# A nanobody against a bacterial response regulator receiver protein

Target, the receiver protein: MLMADDDVEDCMLATEAFEASGAAGAFSCVKDGIELMEYLSERVRSVAEELPGLILLDLNMPRKDGREALVEIKAEPALKHIPIVILTTSREGRDMTFTREAGANSFITKPDTFDEWVQIMKSLAQRWLAE

Starting nanobody (VHH): QVQLVESGGGLVQAGGSLRLSCAASRRTDDIYVRAWFRQAPGKEREFVAKIYWRKGITTYGDSVKGRFTISRDNAEYLVYLQMDSLKPEDTAVYYCAAAKFGYNSEKTEGYDYWGQGTQVTVSS

Here is the predicted structure of the unmutated complex.
Amino acid sequence: MLMADDDVEDCMLATEAFEASGAAGAFSCVKDGIELMEYLSERVRSVAEELPGLILLDLNMPRKDGREALVEIKAEPALKHIPIVILTTSREGRDMTFTREAGANSFITKPDTFDEWVQIMKSLAQRWLAE
Amino acid sequence: QVQLVESGGGLVQAGGSLRLSCAASRRTDDIYVRAWFRQAPGKEREFVAKIYWRKGITTYGDSVKGRFTISRDNAEYLVYLQMDSLKPEDTAVYYCAAAKFGYNSEKTEGYDYWGQGTQVTVSS
């Protein structure tokens, strides 16, 4: 599972919640849309490295934001199969509509409690990363 | 470097309350997790509570859940532990801790800075 988010605390919360969820596999975090696209490009070129089974994508990031990254990923034949879940503080309907139309698989507003973070990670792992 | 100083420990009767405070020697804008641990005589340090600094999200050890509350004062970089319904089993030295990054943050290995501890004694 790969998360793209410039908020260091959210990356820590997500990482610890993923571990507490008991889900198998690795959790990694990149800080913006540029790092996200670089991470994915390296894995497309490498036979030894796997593409992530799920991307958690924040919308508001520096340099390249999540809306731009979503469009680019879904336009790339080598990447468009990867499930993308929006995980963001936004509650705006136009963000939900835009991201759904651009190919996002789900839209989740970041929770306010650690137990909710853990439940989200359990649900995402079961739905997208099932063994 | 950060120096952490606990205060507010003491002697209290079972069923009573105490509030611990933890001061930091400087602004802690680079510190993402603050926590309390405790150590009873002859036992290992036990996780009590943590707070993710910026969002205020909290987690508690099972033995204190519902009785203890961790909180913060953002402006003063203070961390508190409100301890209610105290039991003799809560008798320990209480340590405040801080981590730049909050990985393994329910284990002692996850923390970069530690206070000297403050004694809490709960009499029956």
């Amino acid at each position: 599972m790969l998360m793209a988010d410039d908020d260091v605390e959210d990356c820590m919360l997500a990482t610890e919640a993923f571990e507490a969820s008991g889900a198998a596999g690795a959790f990694s975090c990149v800080k913006d849309g540029i790092e996200l696209m670089e991470y994915l490009s390296e894995r497309v070129r490498s036979v030894a490295e796997e593409l992530p089974g799920l991307i958690l994508l924040d919308l508001n990031m520096p340099r390249k934001d999540g809306r731009e990254a979503l469009v680019e990923i879904k336009a790339e034949p080598a990447l468009k199969h990867i499930p993308i879940v929006i995980l963001t503080t936004s509650r705006e309907g136009r963000d939900m509509t835009f991201t759904r139309e651009a190919g996002a698989n789900s839209f989740i507003t970041k929770p306010d409690t650690f137990d909710e973070w853990v439940q989200i990670m359990k649900s995402l792992a079961q739905r997208w990363l099932a063994e | 470097q950060v120096q952490l100083v606990e205060s507010g420990g003491g002697l209290v009767q079972a069923g009573g309350s105490l509030r611990l405070s933890c001061a930091a020697s400087r602004r802690t804008d680079d510190i993402y997790v603050r926590a309390w641990f405790r150590q009873a005589p002859g036992k290992e340090r036990e996780f009590v509570a943590k707070i993710y600094w910026r969002k205020g999200i909290t987690t508690y050890g099972d033995s204190v859940k519902g009785r203890f509350t961790i909180s913060r004062d953002n402006a003063e970089y203070l961390v508190y532990l409100q301890m209610d319904s105290l039991k003799p089993e809560d008798t320990a030295v209480y340590y405040c801790a801080a981590a730049k990054f909050g990985y393994n943050s329910e284990k002692t290995e996850g923390y970069d800075y530690w206070g000297q501890g403050t004694q809490v004694t709960v009499s029956s």

The site is largely helical and rich in acidic residues. Target Asp7, Glu9, Asp10 and Glu16 lie among the nonpolar Val8, Met12 and Leu13, with the segment from Pro111 to Phe114 nearby. Numbering is sequential along each chain and follows no antibody scheme.

The structures here are computed rather than measured, so every effect on binding is a prediction. Each step makes one or two substitutions in the reference, the best nanobody so far, and is compared with it.

## CDR1 and its neighbors near target Glu9

Step 1. What do Tyr32→His in CDR1 and Trp53→Leu in CDR2 do together? Tyr32 rests against target Val8 and Met12, and Trp53 makes a backbone hydrogen bond to target Glu9.

Prediction: Computed binding goes up, and this becomes the reference. His32 keeps the nonpolar contacts and adds a hydrogen bond to Glu9, while Leu53 only grazes that residue and binder Tyr52 loses touch with it. The new bond may help, but neither substitution is tested alone.

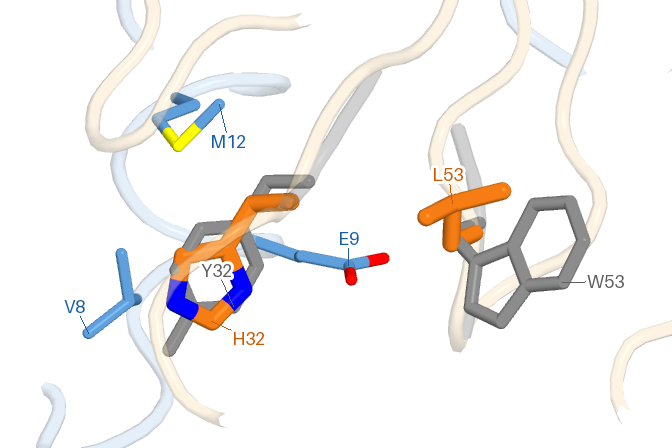
Tyr32→His and Trp53→Leu, with old side chains in gray, new ones in orange, and target Val8, Glu9 and Met12 in blue. Dashes in these pictures mark polar contacts in a single prediction; the discussion ignores those that don't recur across predictions.

Step 2. His32 now touches target Val8, Glu9 and Met12. What follows from His32→Lys?

Prediction: Predicted affinity is far lower, and the complex cannot be modeled reliably. A positive charge near Glu9 looks attractive, but a flexible lysine probably fills this space less well than a ring.

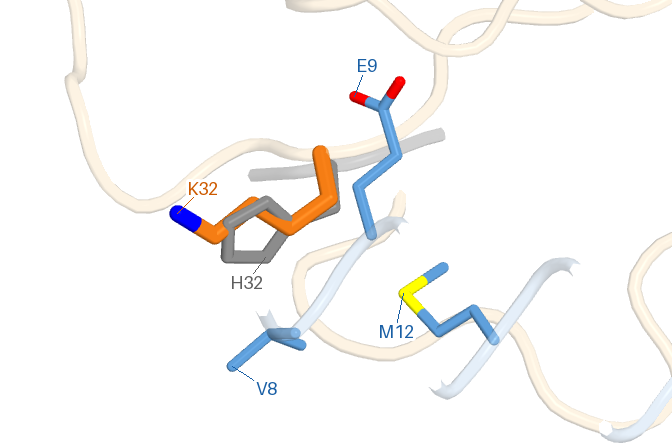
His32→Lys beside target Val8, Glu9 and Met12.

## The nonpolar patches and target Glu16

Step 3. What happens with Ile57→Leu in CDR2 and Phe101→Val in CDR3? Ile57 lies against target Leu13, Asp112 and Phe114, and Phe101 against target Val8 and Met12.

Prediction: The pair is predicted to destabilize the complex. No dependable structure emerges, so contacts cannot show which substitution is responsible.

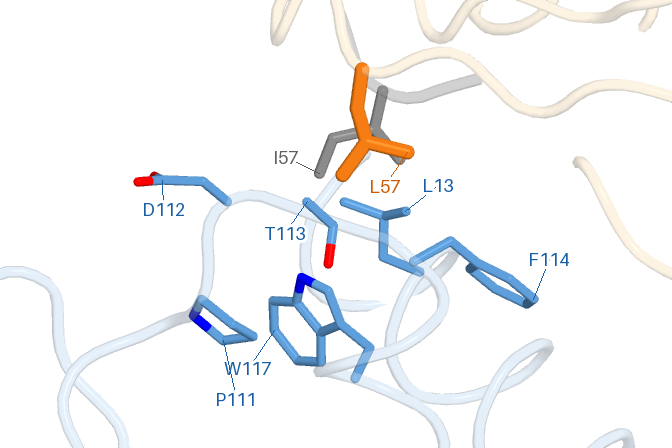
Ile57→Leu near target Leu13, Asp112 and Phe114.

Step 4. Lys50 in CDR2 forms a salt bridge with target Glu16. What does Lys50→Asn do?

Prediction: Computed binding goes down sharply, and the nanobody's placement becomes uncertain. Asparagine is neutral and shorter, so the likely cost is the loss of that charge pair.

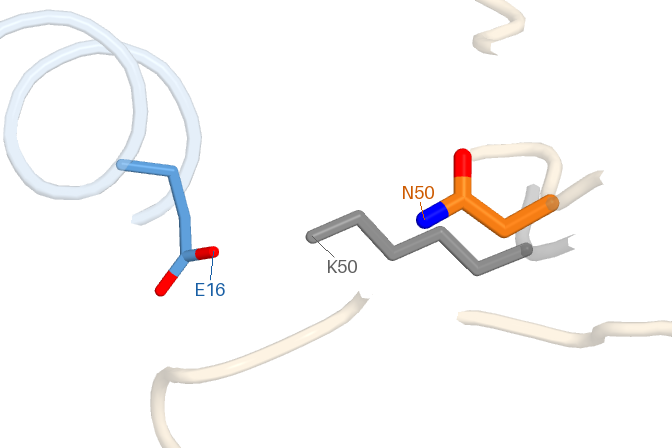
Lys50→Asn beside target Glu16.

Step 5. How does the complex respond to Phe101→Glu, which puts an acid where a ring meets target Val8 and Met12?

Prediction: Predicted affinity is higher, and Glu101 joins the reference. It still touches Val8 but no longer Met12, so these contacts do not explain the gain. The position may be exposed enough to suit a charged group.

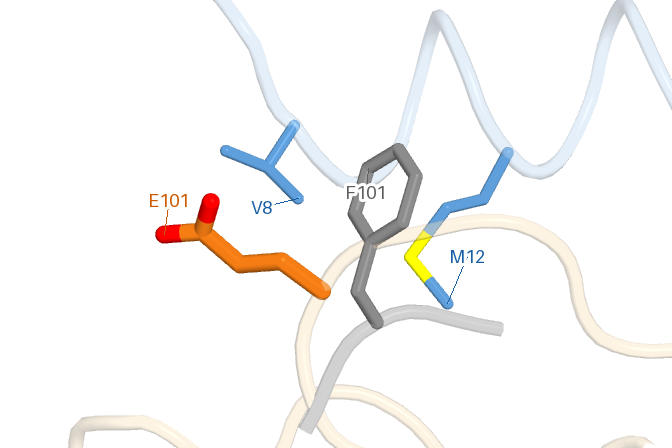
Phe101→Glu beside target Val8 and Met12.

## CDR2 at the acidic cluster

Step 6. What comes of Lys55→Gln with Thr59→Asn, both in CDR2? Lys55 forms salt bridges with target Asp7 and Asp10, makes a backbone hydrogen bond to Glu9, and leans on Glu9 and Leu13. Thr59 touches target Phe114.

Prediction: Computed binding is about unchanged, and the reference stays. Gln55 hydrogen-bonds to Glu9 and Asp10, and Asn59 still meets Phe114. Binder Arg54 takes over the salt bridges, which may offset the missing lysine and the loss of binder His32's hold on Glu9.

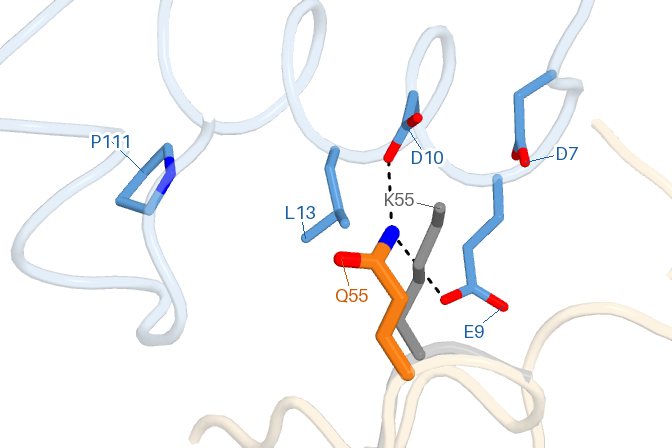
Lys55→Gln among target Asp7, Glu9, Asp10 and Leu13.

Step 7. What about Lys55→His alone, again replacing the partner of target Asp7 and Asp10?

Prediction: This substitution is predicted to destabilize the complex. His55 keeps the Glu9 and Leu13 contacts and hydrogen-bonds to Asp10. Binder Arg54 picks up only Asp7, and binder His32 loses its hydrogen bond to Glu9. With histidine mostly neutral, compensation for the lost charge seems incomplete.

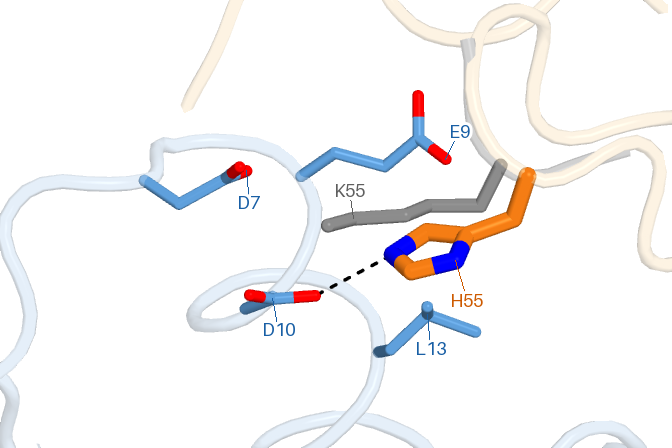
Lys55→His among target Asp7, Glu9, Asp10 and Leu13.

## CDR3 and CDR2 along the target helix

Step 8. Gly102 in CDR3 just brushes target Met12. What is the effect of Gly102→Ser?

Prediction: Computed binding goes up, and Ser102 is carried forward. It makes only faint contact with target Met12 and Glu16, but binder Glu101 now settles against Met12. Serine is less flexible than glycine and may steady the loop.

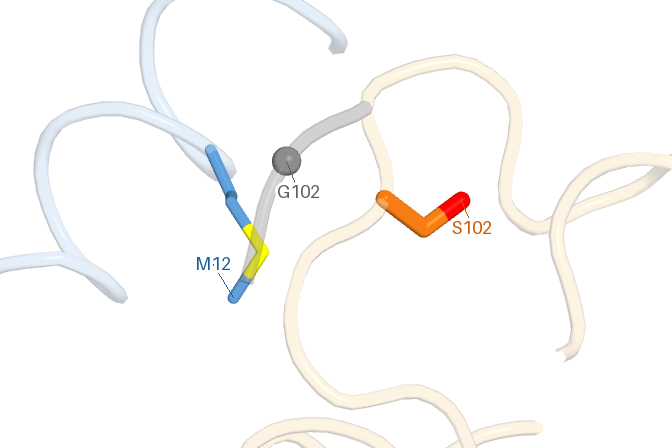
Gly102→Ser near target Met12, with the old binder laid onto the new pose.

Step 9. What do Leu53→Ile and Tyr103→Asn do together? Leu53 skims target Glu9, while Tyr103 in CDR3 lies across target Met12 and Thr15.

Prediction: Predicted affinity is lower. Ile53 remains marginal, Asn103 only grazes target Thr15, Glu16 and Glu19, and binder His32 loses Met12. Removing the ring is a plausible cause, though the two effects are not separated.

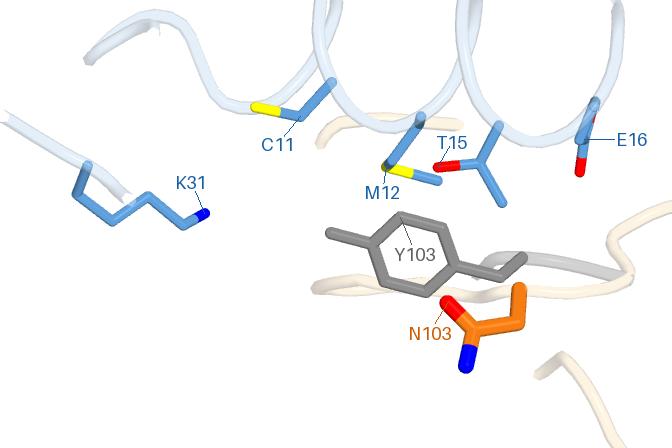
Tyr103→Asn near target Met12, Thr15 and Glu16.

Step 10. How does Tyr103→Met fare, trading the ring on target Met12 and Thr15 for a flexible nonpolar chain?

Prediction: Computed binding goes down. Met103 retains Thr15, but both it and binder His32 lose contact with target Met12. Nonpolar character alone seems insufficient without the breadth of the ring.

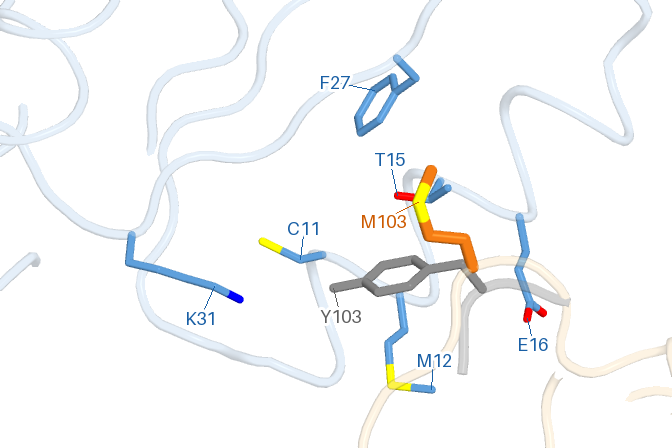
Tyr103→Met near target Met12, Thr15 and Phe27.

Step 11. What if Lys55→Arg accompanies Tyr103→Leu? The lysine pairs with target Asp7 and Asp10, and the tyrosine covers target Met12 and Thr15.

Prediction: Together they are predicted to destabilize the complex. Arg55 forms salt bridges with target Asp10 and Asp112 and hydrogen-bonds to the backbone of Pro111, while binder Arg54 takes Asp7. However, Leu103 misses Met12 and binder His32 lets go of target Glu9. The missing ring echoes step 10, although arginine may share the cost.

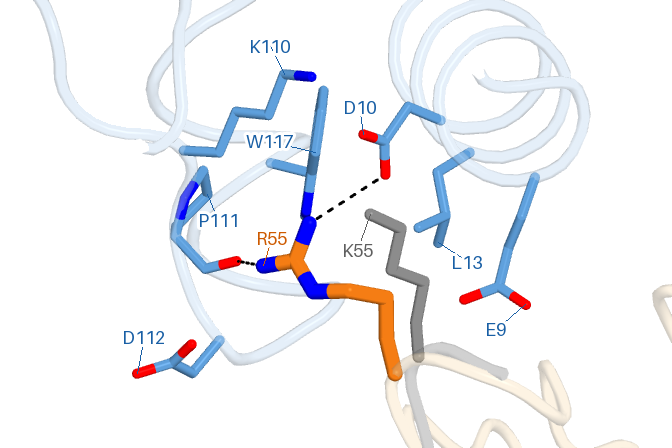
Lys55→Arg among target Glu9, Asp10, Pro111 and Asp112.

## The center of the interface

Step 12. Tyr52 in CDR2 sits against target Met12 and Leu13 and hydrogen-bonds to Glu16. What does Tyr52→Arg bring?

Prediction: Predicted affinity is much lower, with no trustworthy bound arrangement. Arginine could in principle pair with Glu16, but its charge probably suits the nonpolar surface beneath it poorly.

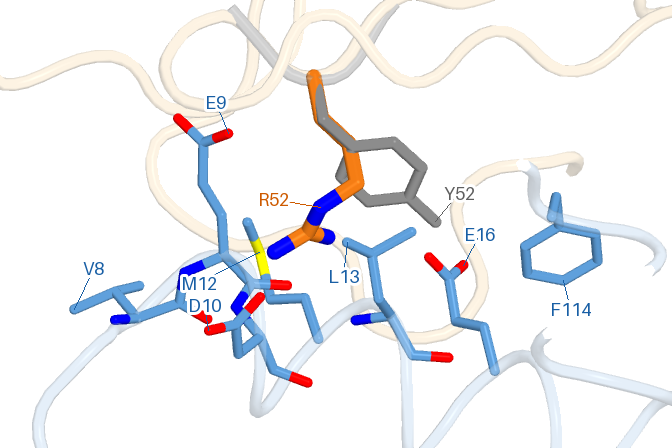
Tyr52→Arg laid onto the earlier design's pose, near target Met12, Leu13 and Glu16.

Step 13. And Tyr52→Lys, with a slimmer cation replacing the same ring at target Met12, Leu13 and Glu16?

Prediction: Computed binding again goes down steeply, and the contacts cannot be assigned. Both results suggest that this position needs what tyrosine combines, a flat nonpolar face and a hydrogen-bonding tip.

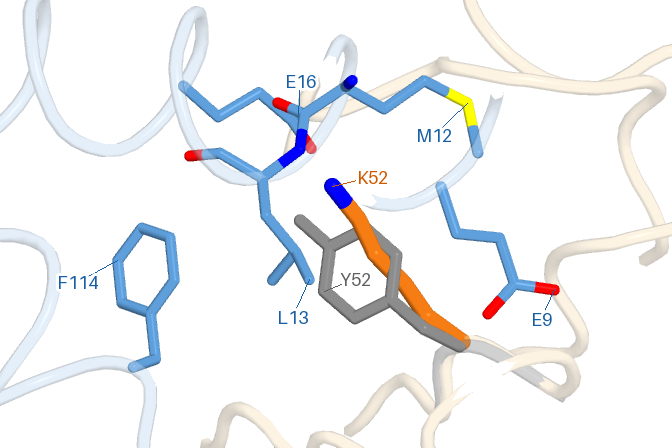
Tyr52→Lys laid onto the earlier design's pose, near target Met12, Leu13 and Glu16.

## The flanks of the site

Step 14. What results from Ile57→Leu with Glu101→Pro? Ile57 contacts target Leu13, Asp112, Thr113 and Phe114. In the current reference, Glu101 touches target Val8 and Met12 and also forms a salt bridge with target Lys31.

Prediction: The combination is predicted to destabilize the complex greatly. Leu57 loses Asp112, and binder Lys55 slips off Leu13. Pro101 keeps the nonpolar contacts but cannot pair with Lys31, and its rigid backbone may also strain CDR3.

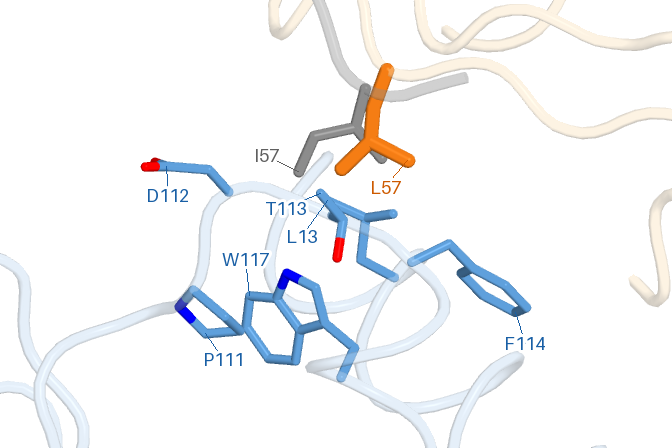
Ile57→Leu near target Leu13, Asp112, Thr113 and Phe114.

Step 15. What about Lys55→Asn with Glu101→Phe, which restores the starting residue at 101? Lys55 pairs with target Asp7 and Asp10, and Glu101 with target Lys31.

Prediction: Predicted affinity is far lower, and the model gives no reliable placement. Neither new residue can form a salt bridge. Step 5 suggests that phenylalanine accounts for part of the loss, but asparagine's share is unknown.

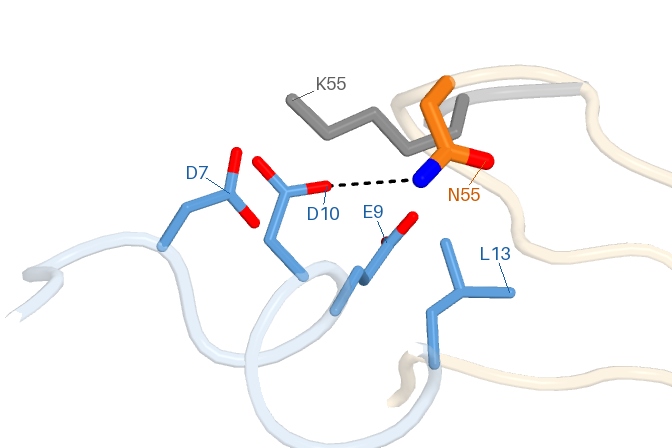
Lys55→Asn among target Asp7, Glu9, Asp10 and Leu13.

Step 16. What does Ile57→Leu do by itself, where isoleucine meets target Leu13 and Asp112 through Phe114?

Prediction: Computed binding goes down. Leu57 loses Asp112 and keeps the rest. The two side chains are isomers, so isoleucine's branch close to the backbone probably fits better. The larger drop in step 14 suggests that Pro101 carries a cost of its own.

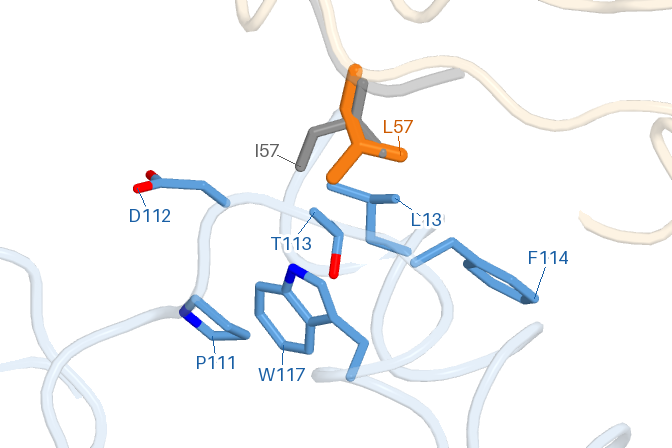
Ile57→Leu beside target Leu13 and the segment from Pro111 to Phe114.

Step 17. Leu53 has only glancing contact with target Glu9. What happens when Leu53→Gly removes its side chain?

Prediction: The change is predicted to destabilize the complex. Gly53 is just as peripheral, but binder Thr59 loses contact with target Phe114. Glycine may loosen CDR2, with effects farther along the loop.

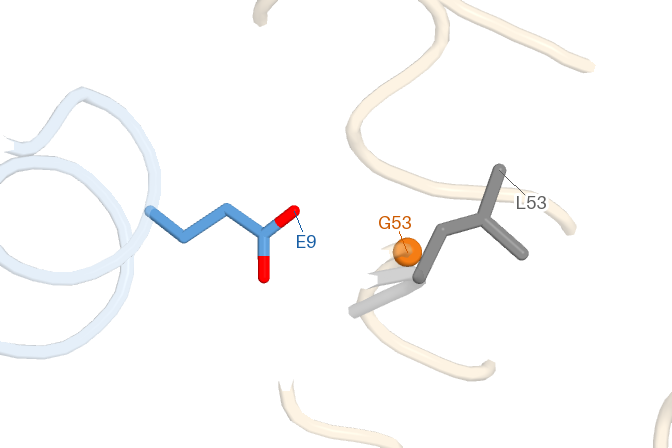
Leu53→Gly beside target Glu9.

Step 18. Ser102 lightly brushes target Met12 and Glu16. What does Ser102→Thr change?

Prediction: Predicted affinity is about the same, so the reference keeps serine. Thr102 makes the same faint contacts, suggesting that the added methyl group has room but little to engage.

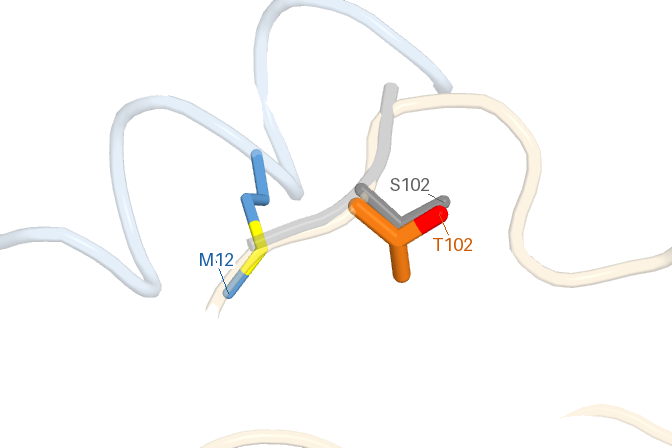
Ser102→Thr near target Met12.

## The whole interface

The best design is the reference from step 8, carrying Tyr32→His, Trp53→Leu, Phe101→Glu and Gly102→Ser. Its predicted affinity is far higher than that of the starting nanobody, and confidence in its modeled interface is moderate.

Its sequence: QVQLVESGGGLVQAGGSLRLSCAASRRTDDIHVRAWFRQAPGKEREFVAKIYLRKGITTYGDSVKGRFTISRDNAEYLVYLQMDSLKPEDTAVYYCAAAKESYNSEKTEGYDYWGQGTQVTVSS

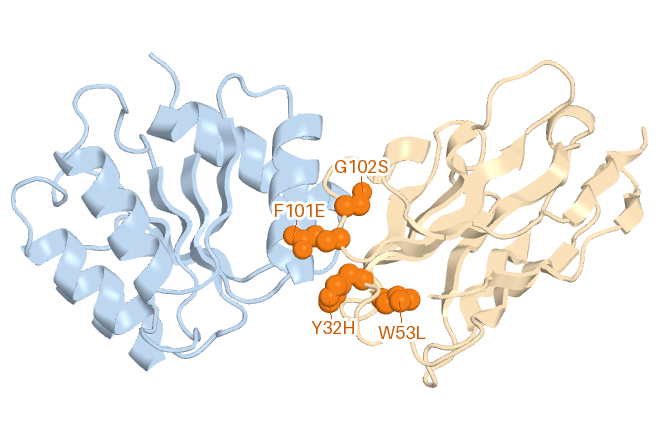
The final complex, with the target in pale blue, the binder in pale orange and the side chains that differ from the start as orange spheres.

The predictions favor a binder that engages the target's acids while covering the nonpolar residues between them. Binder Lys50 and Tyr52 appear central, offering target Glu16 a positive charge and a hydroxyl, supported by hydrogen bonds from binder Ser105. Rings at binder positions 32, 52 and 103 surround target Met12. Binder Lys55 suits target Asp7 and Asp10, although glutamine does about as well when paired with Asn59, and Ile57 fits against target Leu13 and Asp112 through Phe114.

In CDR3, the models prefer glutamate at 101, within reach of target Lys31, and serine or threonine at 102. They argue against shortening Lys50 to asparagine, placing leucine at 57, removing the ring at 103, or using glycine at 53 or 102. Above all, they disfavor trading the rings at 32 and 52 for long positive side chains, however acidic the site looks.